# A nanobody against a BolA family regulator

A helical leucine, flanked by an arginine and a nearby aspartate, lies in the middle of this site on a bacterial BolA family transcriptional regulator. The binder is a nanobody. All structures and substitution effects here are computed predictions, not measurements.

Target: MTEHKTQLSRASRIETQLRELFSPVHFVLTDQSSQHAGHAGARPGGETHYHLSMHAAAFQGLSRVARQRLVYDALREEFDTGLHALTLDLKEAAGA

Starting binder: EVQLVESGGGLVQAGGSLRLSCVASGIIVSKRIMAWYRQPPGNERDWVATILGEVILYADSVKGRFTVSRDNAKNTLYLQMNSLEPEDTATYYCWDNRNQIWGQGTLVTVSS

Numbering is sequential along each chain and follows no antibody scheme. Initially, the binder's CDR2 loop covers target Leu70, CDR1 and CDR3 meet target Phe22 and Ala58, and framework residues Tyr37 and Trp47 hold the target loop from Gln60 to Leu62. Every substitution is made in the current lead, the best binder so far.

## The central helix and its neighboring patch

Would isoleucine in place of Leu57 likely compromise the binder's hold?

Result: Unlikely; the predicted hold stays about the same. Either isomer at this CDR2 position rests on target Ala66, Arg69 and Leu70. The starting design remains the current lead.

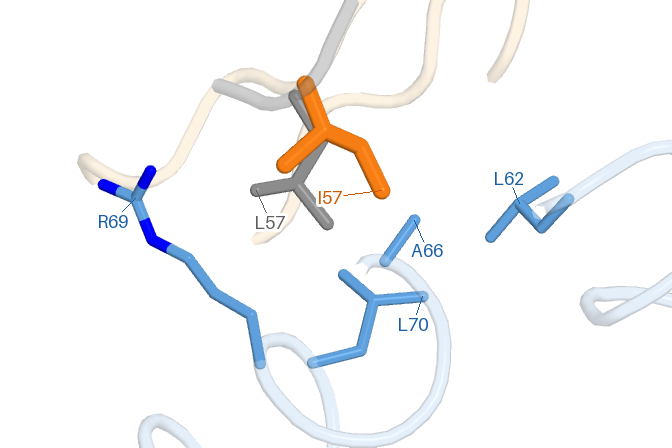
Isoleucine (orange) in place of Leu57 (gray), beside target Ala66, Arg69 and Leu70 (blue). Each close-up shows one of several predicted models, with close polar atoms joined by dashes; the discussion ignores those that don't recur across predictions.

Is a design with phenylalanine in place of both Ile33 and Leu52, isoleucine in place of Thr50 and arginine in place of Leu57 a tighter or a looser binder?

Result: Far looser, by prediction. The original CDR1 and CDR2 residues cover a nonpolar patch including target Leu21, Phe22 and Leu70. Larger side chains may crowd it, but no reliable pose emerges to show this.

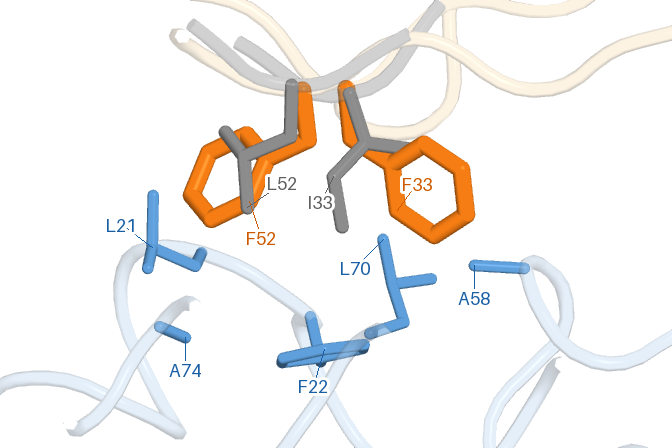
Phenylalanines in place of Ile33 and Leu52, overlaid on the earlier pose near target Phe22 and Leu70.

Do tyrosine in place of Ile33, valine in place of Leu57 and alanine in place of Asn97 undermine what the current lead does well?

Result: No, they are predicted to build on it, and this becomes the current lead. Binder Tyr33 reaches target Leu70 and hydrogen-bonds to the backbone of target Ala58, while valine keeps leucine's partners. In CDR3, alanine gives up asparagine's hydrogen bonds to the target backbone, but Arg98 gains a salt bridge to target Glu20. No substitution can be credited alone.

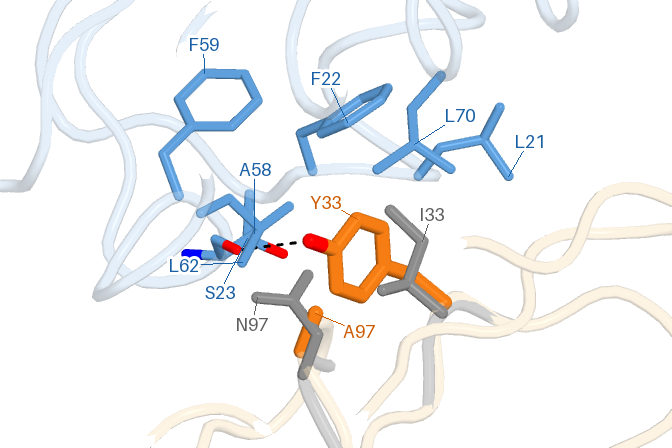
Tyrosine in place of Ile33 and alanine in place of Asn97, near target Phe22, Ala58 and Leu70.

## Around target Phe22 and Ala58

Would arginine in place of Tyr33 likely compromise the hold?

Result: Yes, the predicted hold is far weaker, with no dependable pose. Tyrosine lies against target Phe22, Ala58 and Leu70, nonpolar surroundings that probably cannot compensate a charge for losing its water.

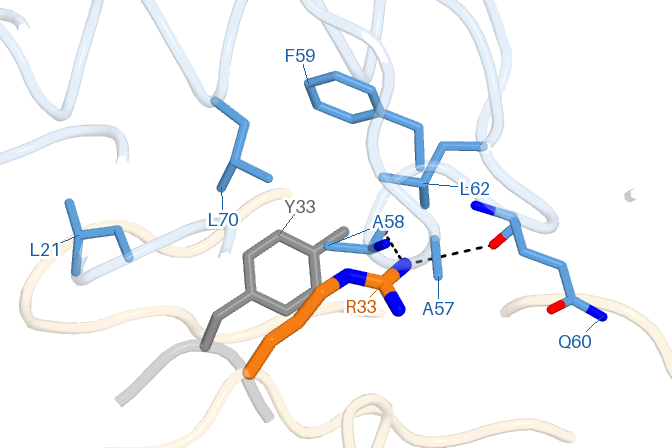
Arginine in place of Tyr33, near target Ala58 and Leu70.

Is binding tighter or looser with glutamate in place of Tyr33, proline in place of Val55 and tyrosine in place of Arg98?

Result: Far looser in the prediction, which leaves the binder's placement uncertain. Plausible costs include a charge facing target Phe22, a constrained CDR2 backbone and loss of the salt bridge to target Glu20.

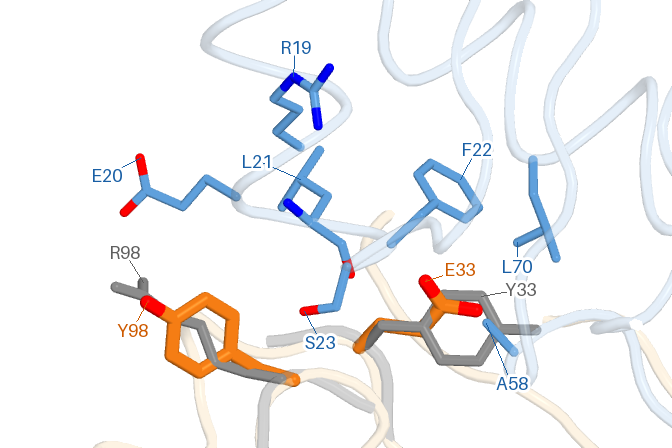
Glutamate in place of Tyr33 and tyrosine in place of Arg98, overlaid on the earlier pose near target Glu20 and Phe22.

Do tryptophan in place of Val55, methionine in place of Val57, valine in place of Trp95 and threonine in place of Arg98 undermine the current lead?

Result: Yes, predicted binding falls sharply. The small valines sit against the target helix around Arg69, where added bulk may fit poorly, and threonine cannot form arginine's salt bridge. Without a trustworthy pose, the cause stays open.

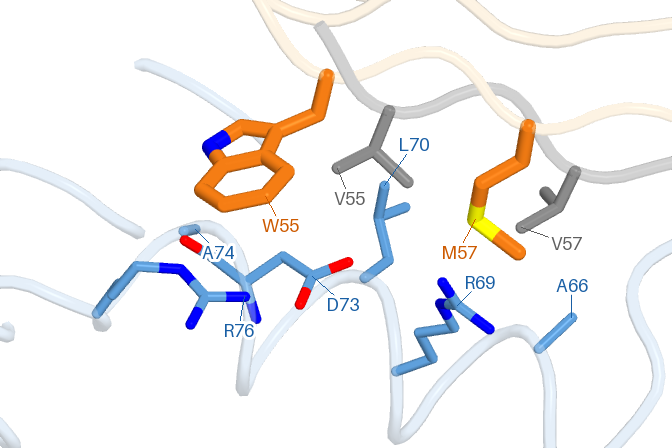
Tryptophan in place of Val55 and methionine in place of Val57, near target Arg69 and Asp73.

Would arginine in place of both Tyr33 and Leu52, aspartate in place of Val55 and isoleucine in place of Val57 likely compromise the hold?

Result: Yes, the expected loss is large, and no convincing complex forms. Two residues covering target Phe22 and Leu70 become charged, which probably suits that oily surface badly.

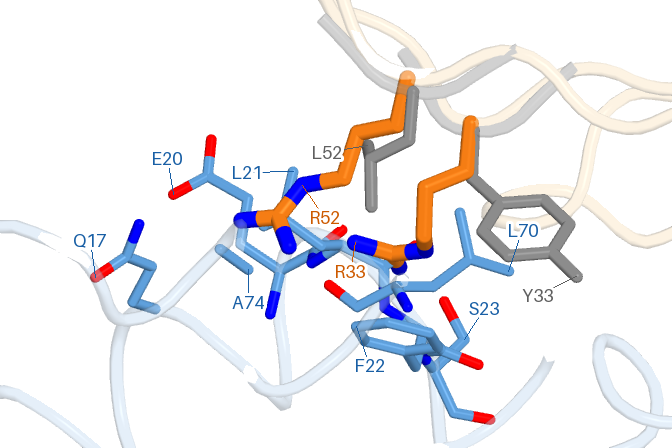
Arginines in place of Tyr33 and Leu52, overlaid on the earlier pose near target Phe22 and Leu70.

Is binding tighter or looser with isoleucine in place of Tyr33, leucine in place of Thr50, glutamate in place of Val57 and methionine in place of Gln100?

Result: Looser, as modelled. Glutamate pairs with target Arg69, and leucine reaches target Ala58 and Leu62. However, binder positions 33 and 37 lose their hydrogen bonds to the target backbone, and binder Leu52 leaves target Leu21 and Phe22. These losses may outweigh the gains.

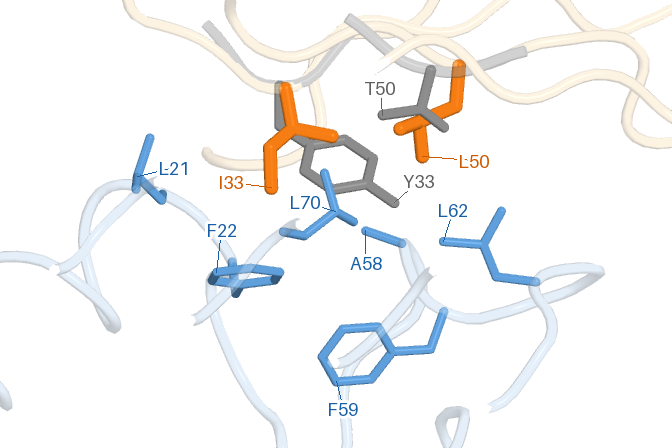
Isoleucine in place of Tyr33 and leucine in place of Thr50, near target Phe22, Ala58 and Leu62.

## Along the helix toward target Asp73

Do leucine in place of both Tyr33 and Ala97, arginine in place of Gly53 and valine in place of Trp95 undermine the current lead?

Result: No, predicted binding improves, and this becomes the current lead. Where glycine had no lasting contact, binder Arg53 forms salt bridges with target Asp73 and Glu77 and hydrogen-bonds to the former's backbone, despite target Arg76 nearby. Binder Leu33 covers target Phe22 and Leu70, and binder Leu97 meets target Ala58, which position 95 no longer reaches. Charge pairing plausibly helps, though it is not tested alone.

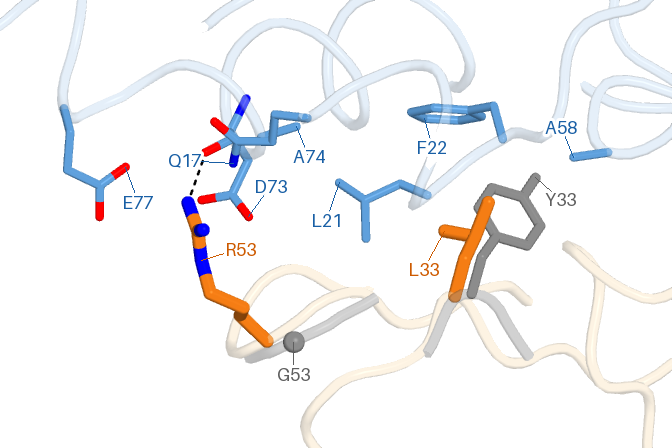
Leucine in place of Tyr33 and arginine in place of Gly53, near target Phe22, Asp73 and Glu77.

Would leucine in place of Val55 likely compromise the hold?

Result: Unlikely; the hold is predicted to tighten, making this the current lead. Valine touches only target Asp73, whereas leucine also reaches target Arg69 and Leu70, probably filling the space along the helix better. Binder Leu52 regains target Leu70 as binder Leu33 leaves it, and binder Glu54 pairs with target Arg76.

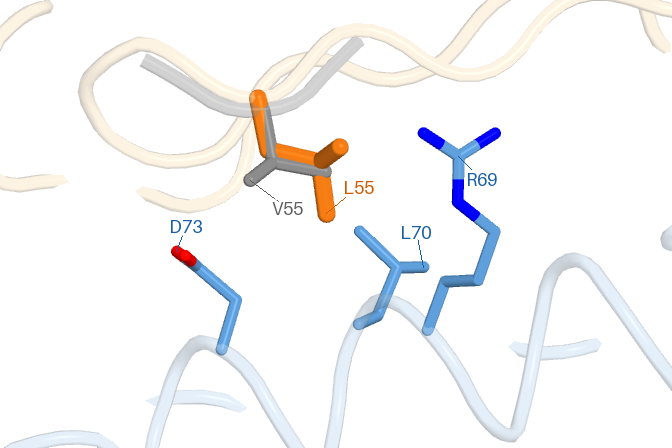
Leucine in place of Val55, beside target Arg69, Leu70 and Asp73.

Is binding tighter or looser with isoleucine in place of Lys31, aspartate in place of Leu55, methionine in place of Leu97 and valine in place of Arg98?

Result: Far looser, by prediction. Aspartate pairs with target Arg76 but sits against the like charge of target Asp73, which loses its bonds to binder Arg53. Valine removes the salt bridge to target Glu20. Both probably contribute, while the other substitutions change contacts little.

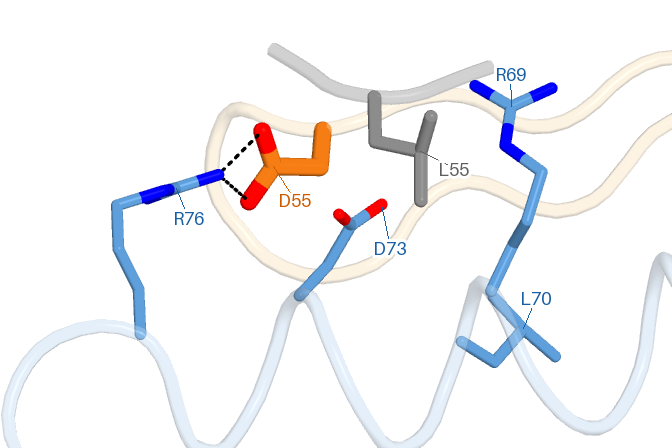
Aspartate in place of Leu55, beside target Asp73 and Arg76.

Does leucine in place of Val57 undermine the current lead?

Result: Yes, computed binding weakens. Both side chains touch target Ala66, Arg69 and Leu70, but binder Trp47 loses its contact with target Ala66. The longer side chain may disturb its framework neighbor.

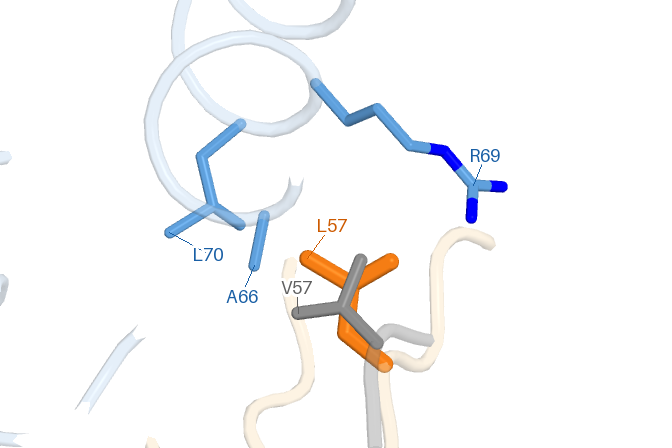
Leucine in place of Val57, beside target Ala66, Arg69 and Leu70.

Would alanine in place of Leu33, glutamine in place of Leu52, tyrosine in place of Glu54 and tryptophan in place of Val57 likely compromise the hold?

Result: Yes, the predicted hold is much weaker, with no settled pose. The design probably thins the nonpolar cover on target Leu21 and Phe22 and crowds the helix, besides removing the charge paired with target Arg76.

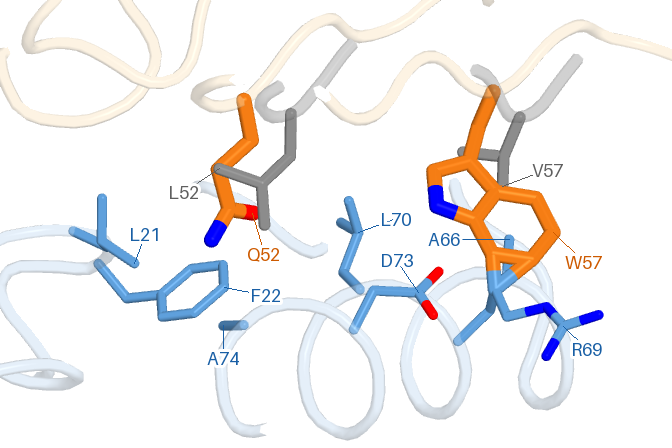
Glutamine in place of Leu52 and tryptophan in place of Val57, near target Leu21, Ala66 and Leu70.

Is binding tighter or looser with glutamine in place of Thr50, isoleucine in place of Leu52, tyrosine in place of Arg53 and valine in place of Leu55?

Result: Far looser, as computed. Tyrosine lacks the charge that pairs with target Asp73 and Glu77, and the other substitutions all alter residues touching target Leu70. The new contacts are too uncertain to apportion blame.

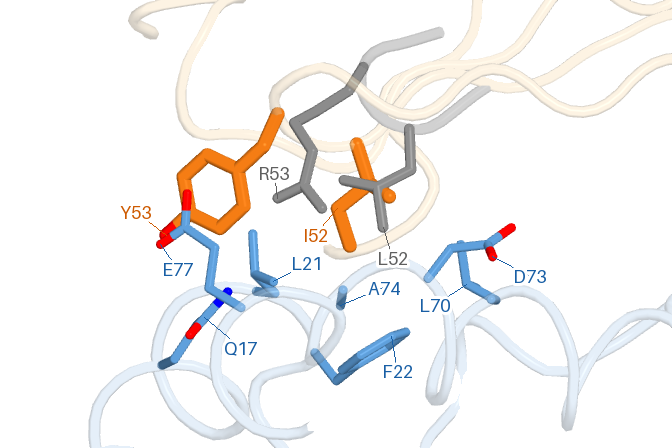
Isoleucine in place of Leu52 and tyrosine in place of Arg53, near target Leu70, Asp73 and Glu77.

## The CDR3 edge

Does lysine in place of Arg98 undermine the current lead?

Result: No, it is predicted to keep pace. Lysine preserves the salt bridge to target Glu20, suggesting that charge matters more than shape here. The current lead keeps arginine.

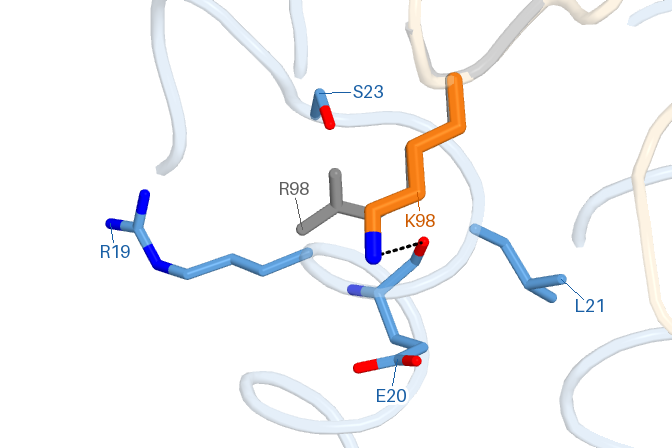
Lysine in place of Arg98, beside target Glu20 and Ser23.

Would tryptophan in place of Val95 likely compromise the hold?

Result: Yes, the modelled hold weakens. Unlike valine, tryptophan reaches target Ala57 and Ala58, but binder Leu52 loses target Leu21 and Leu70, and binder Arg98 loses a hydrogen bond. Bulk here may shift this design away from its central contacts.

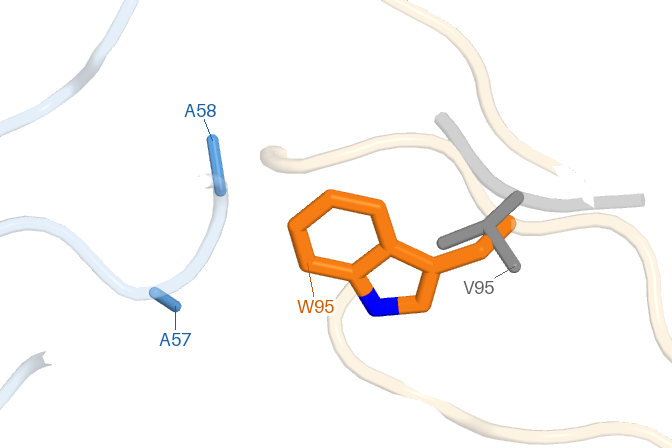
Tryptophan in place of Val95, beside target Ala57 and Ala58.

## The CDR2 turn

Is binding tighter or looser with glycine in place of Thr50, tyrosine in place of Leu52, glutamate in place of Arg53 and proline in place of Leu97?

Result: Far looser is the prediction, and no clear pose emerges. Target Asp73 and Glu77, formerly arginine's partners, would probably repel glutamate, while glycine and proline may reshape the loops.

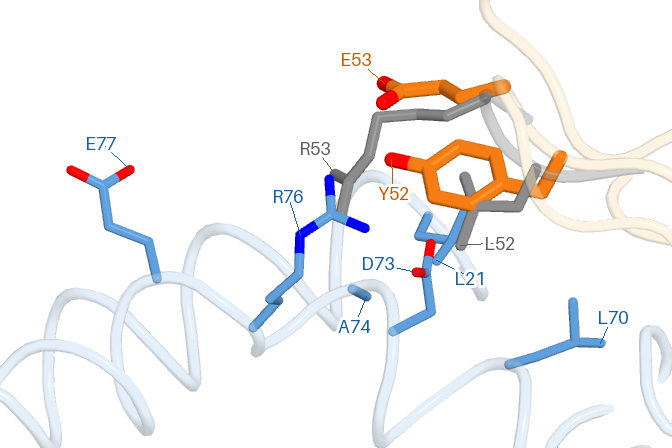
Tyrosine in place of Leu52 and glutamate in place of Arg53, near target Leu70, Asp73 and Glu77.

Does alanine in place of Leu55 undermine the current lead?

Result: Yes, predicted binding drops. Alanine retains target Asp73 but misses target Arg69 and Leu70. Like the comparison with valine, this suggests that leucine's reach matters.

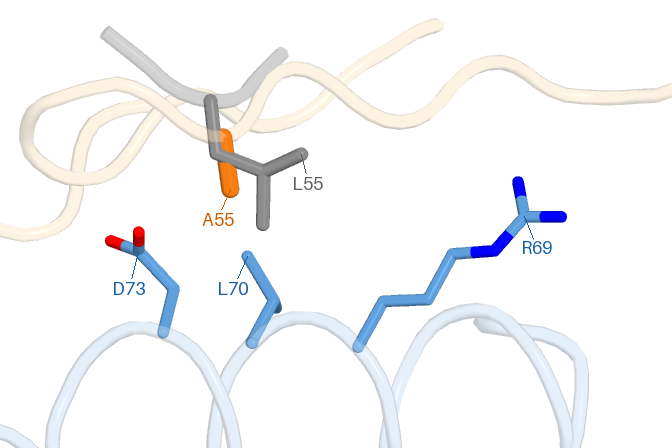
Alanine in place of Leu55, beside target Arg69, Leu70 and Asp73.

Would proline in place of Leu52 likely compromise the hold?

Result: Yes, the predicted loss is large, leaving no credible pose. Leucine spans target Leu21, Leu70 and Ala74. Proline probably sacrifices that packing and distorts the CDR2 backbone.

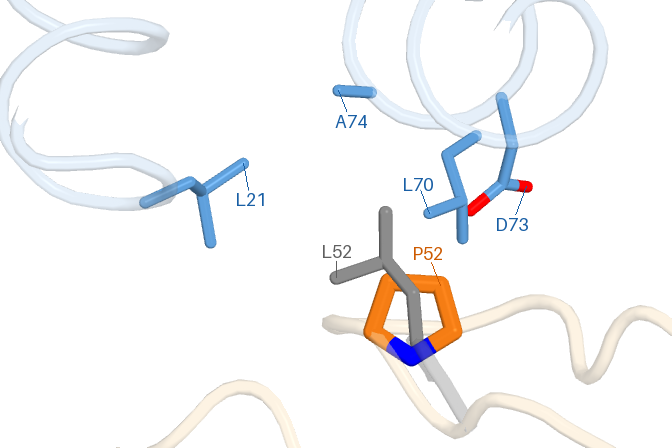
Proline in place of Leu52, near target Leu21, Leu70 and Ala74.

## The whole interface

The best design is the one that introduces leucine in place of Val55, and it is predicted to bind far better than the start. It also carries Leu33, Arg53, Val57, Val95 and Leu97.

Final binder: EVQLVESGGGLVQAGGSLRLSCVASGIIVSKRLMAWYRQPPGNERDWVATILRELIVYADSVKGRFTVSRDNAKNTLYLQMNSLEPEDTATYYCVDLRNQIWGQGTLVTVSS

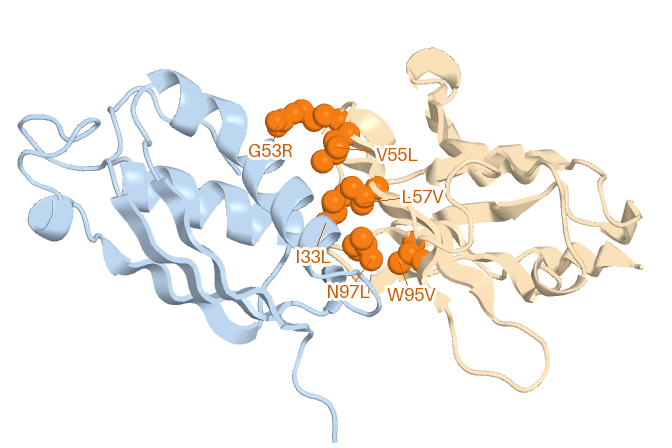
The final complex, with the target pale blue, the binder pale orange and side chains that differ from the start as orange spheres.

The predictions favor a nonpolar center of moderate size: binder leucines at 33, 52, 55 and 97 cover target Leu21, Phe22, Ala58 and Leu70, supported by binder Tyr37, Trp47 and Thr50. In this setting, valine is preferred to leucine at binder position 57 and to tryptophan at 95.

Around that center they favor complementary charges: binder Arg53 facing target Asp73 and Glu77, binder Glu54 facing target Arg76, and arginine or lysine at binder position 98 facing target Glu20. In the binder, they disfavor arginine at 33, proline at 52 and short side chains at 55. Acidic residues at 33, 53 or 55 and polar or aromatic ones at 52 also look unfavorable, though that evidence comes only from combined substitutions.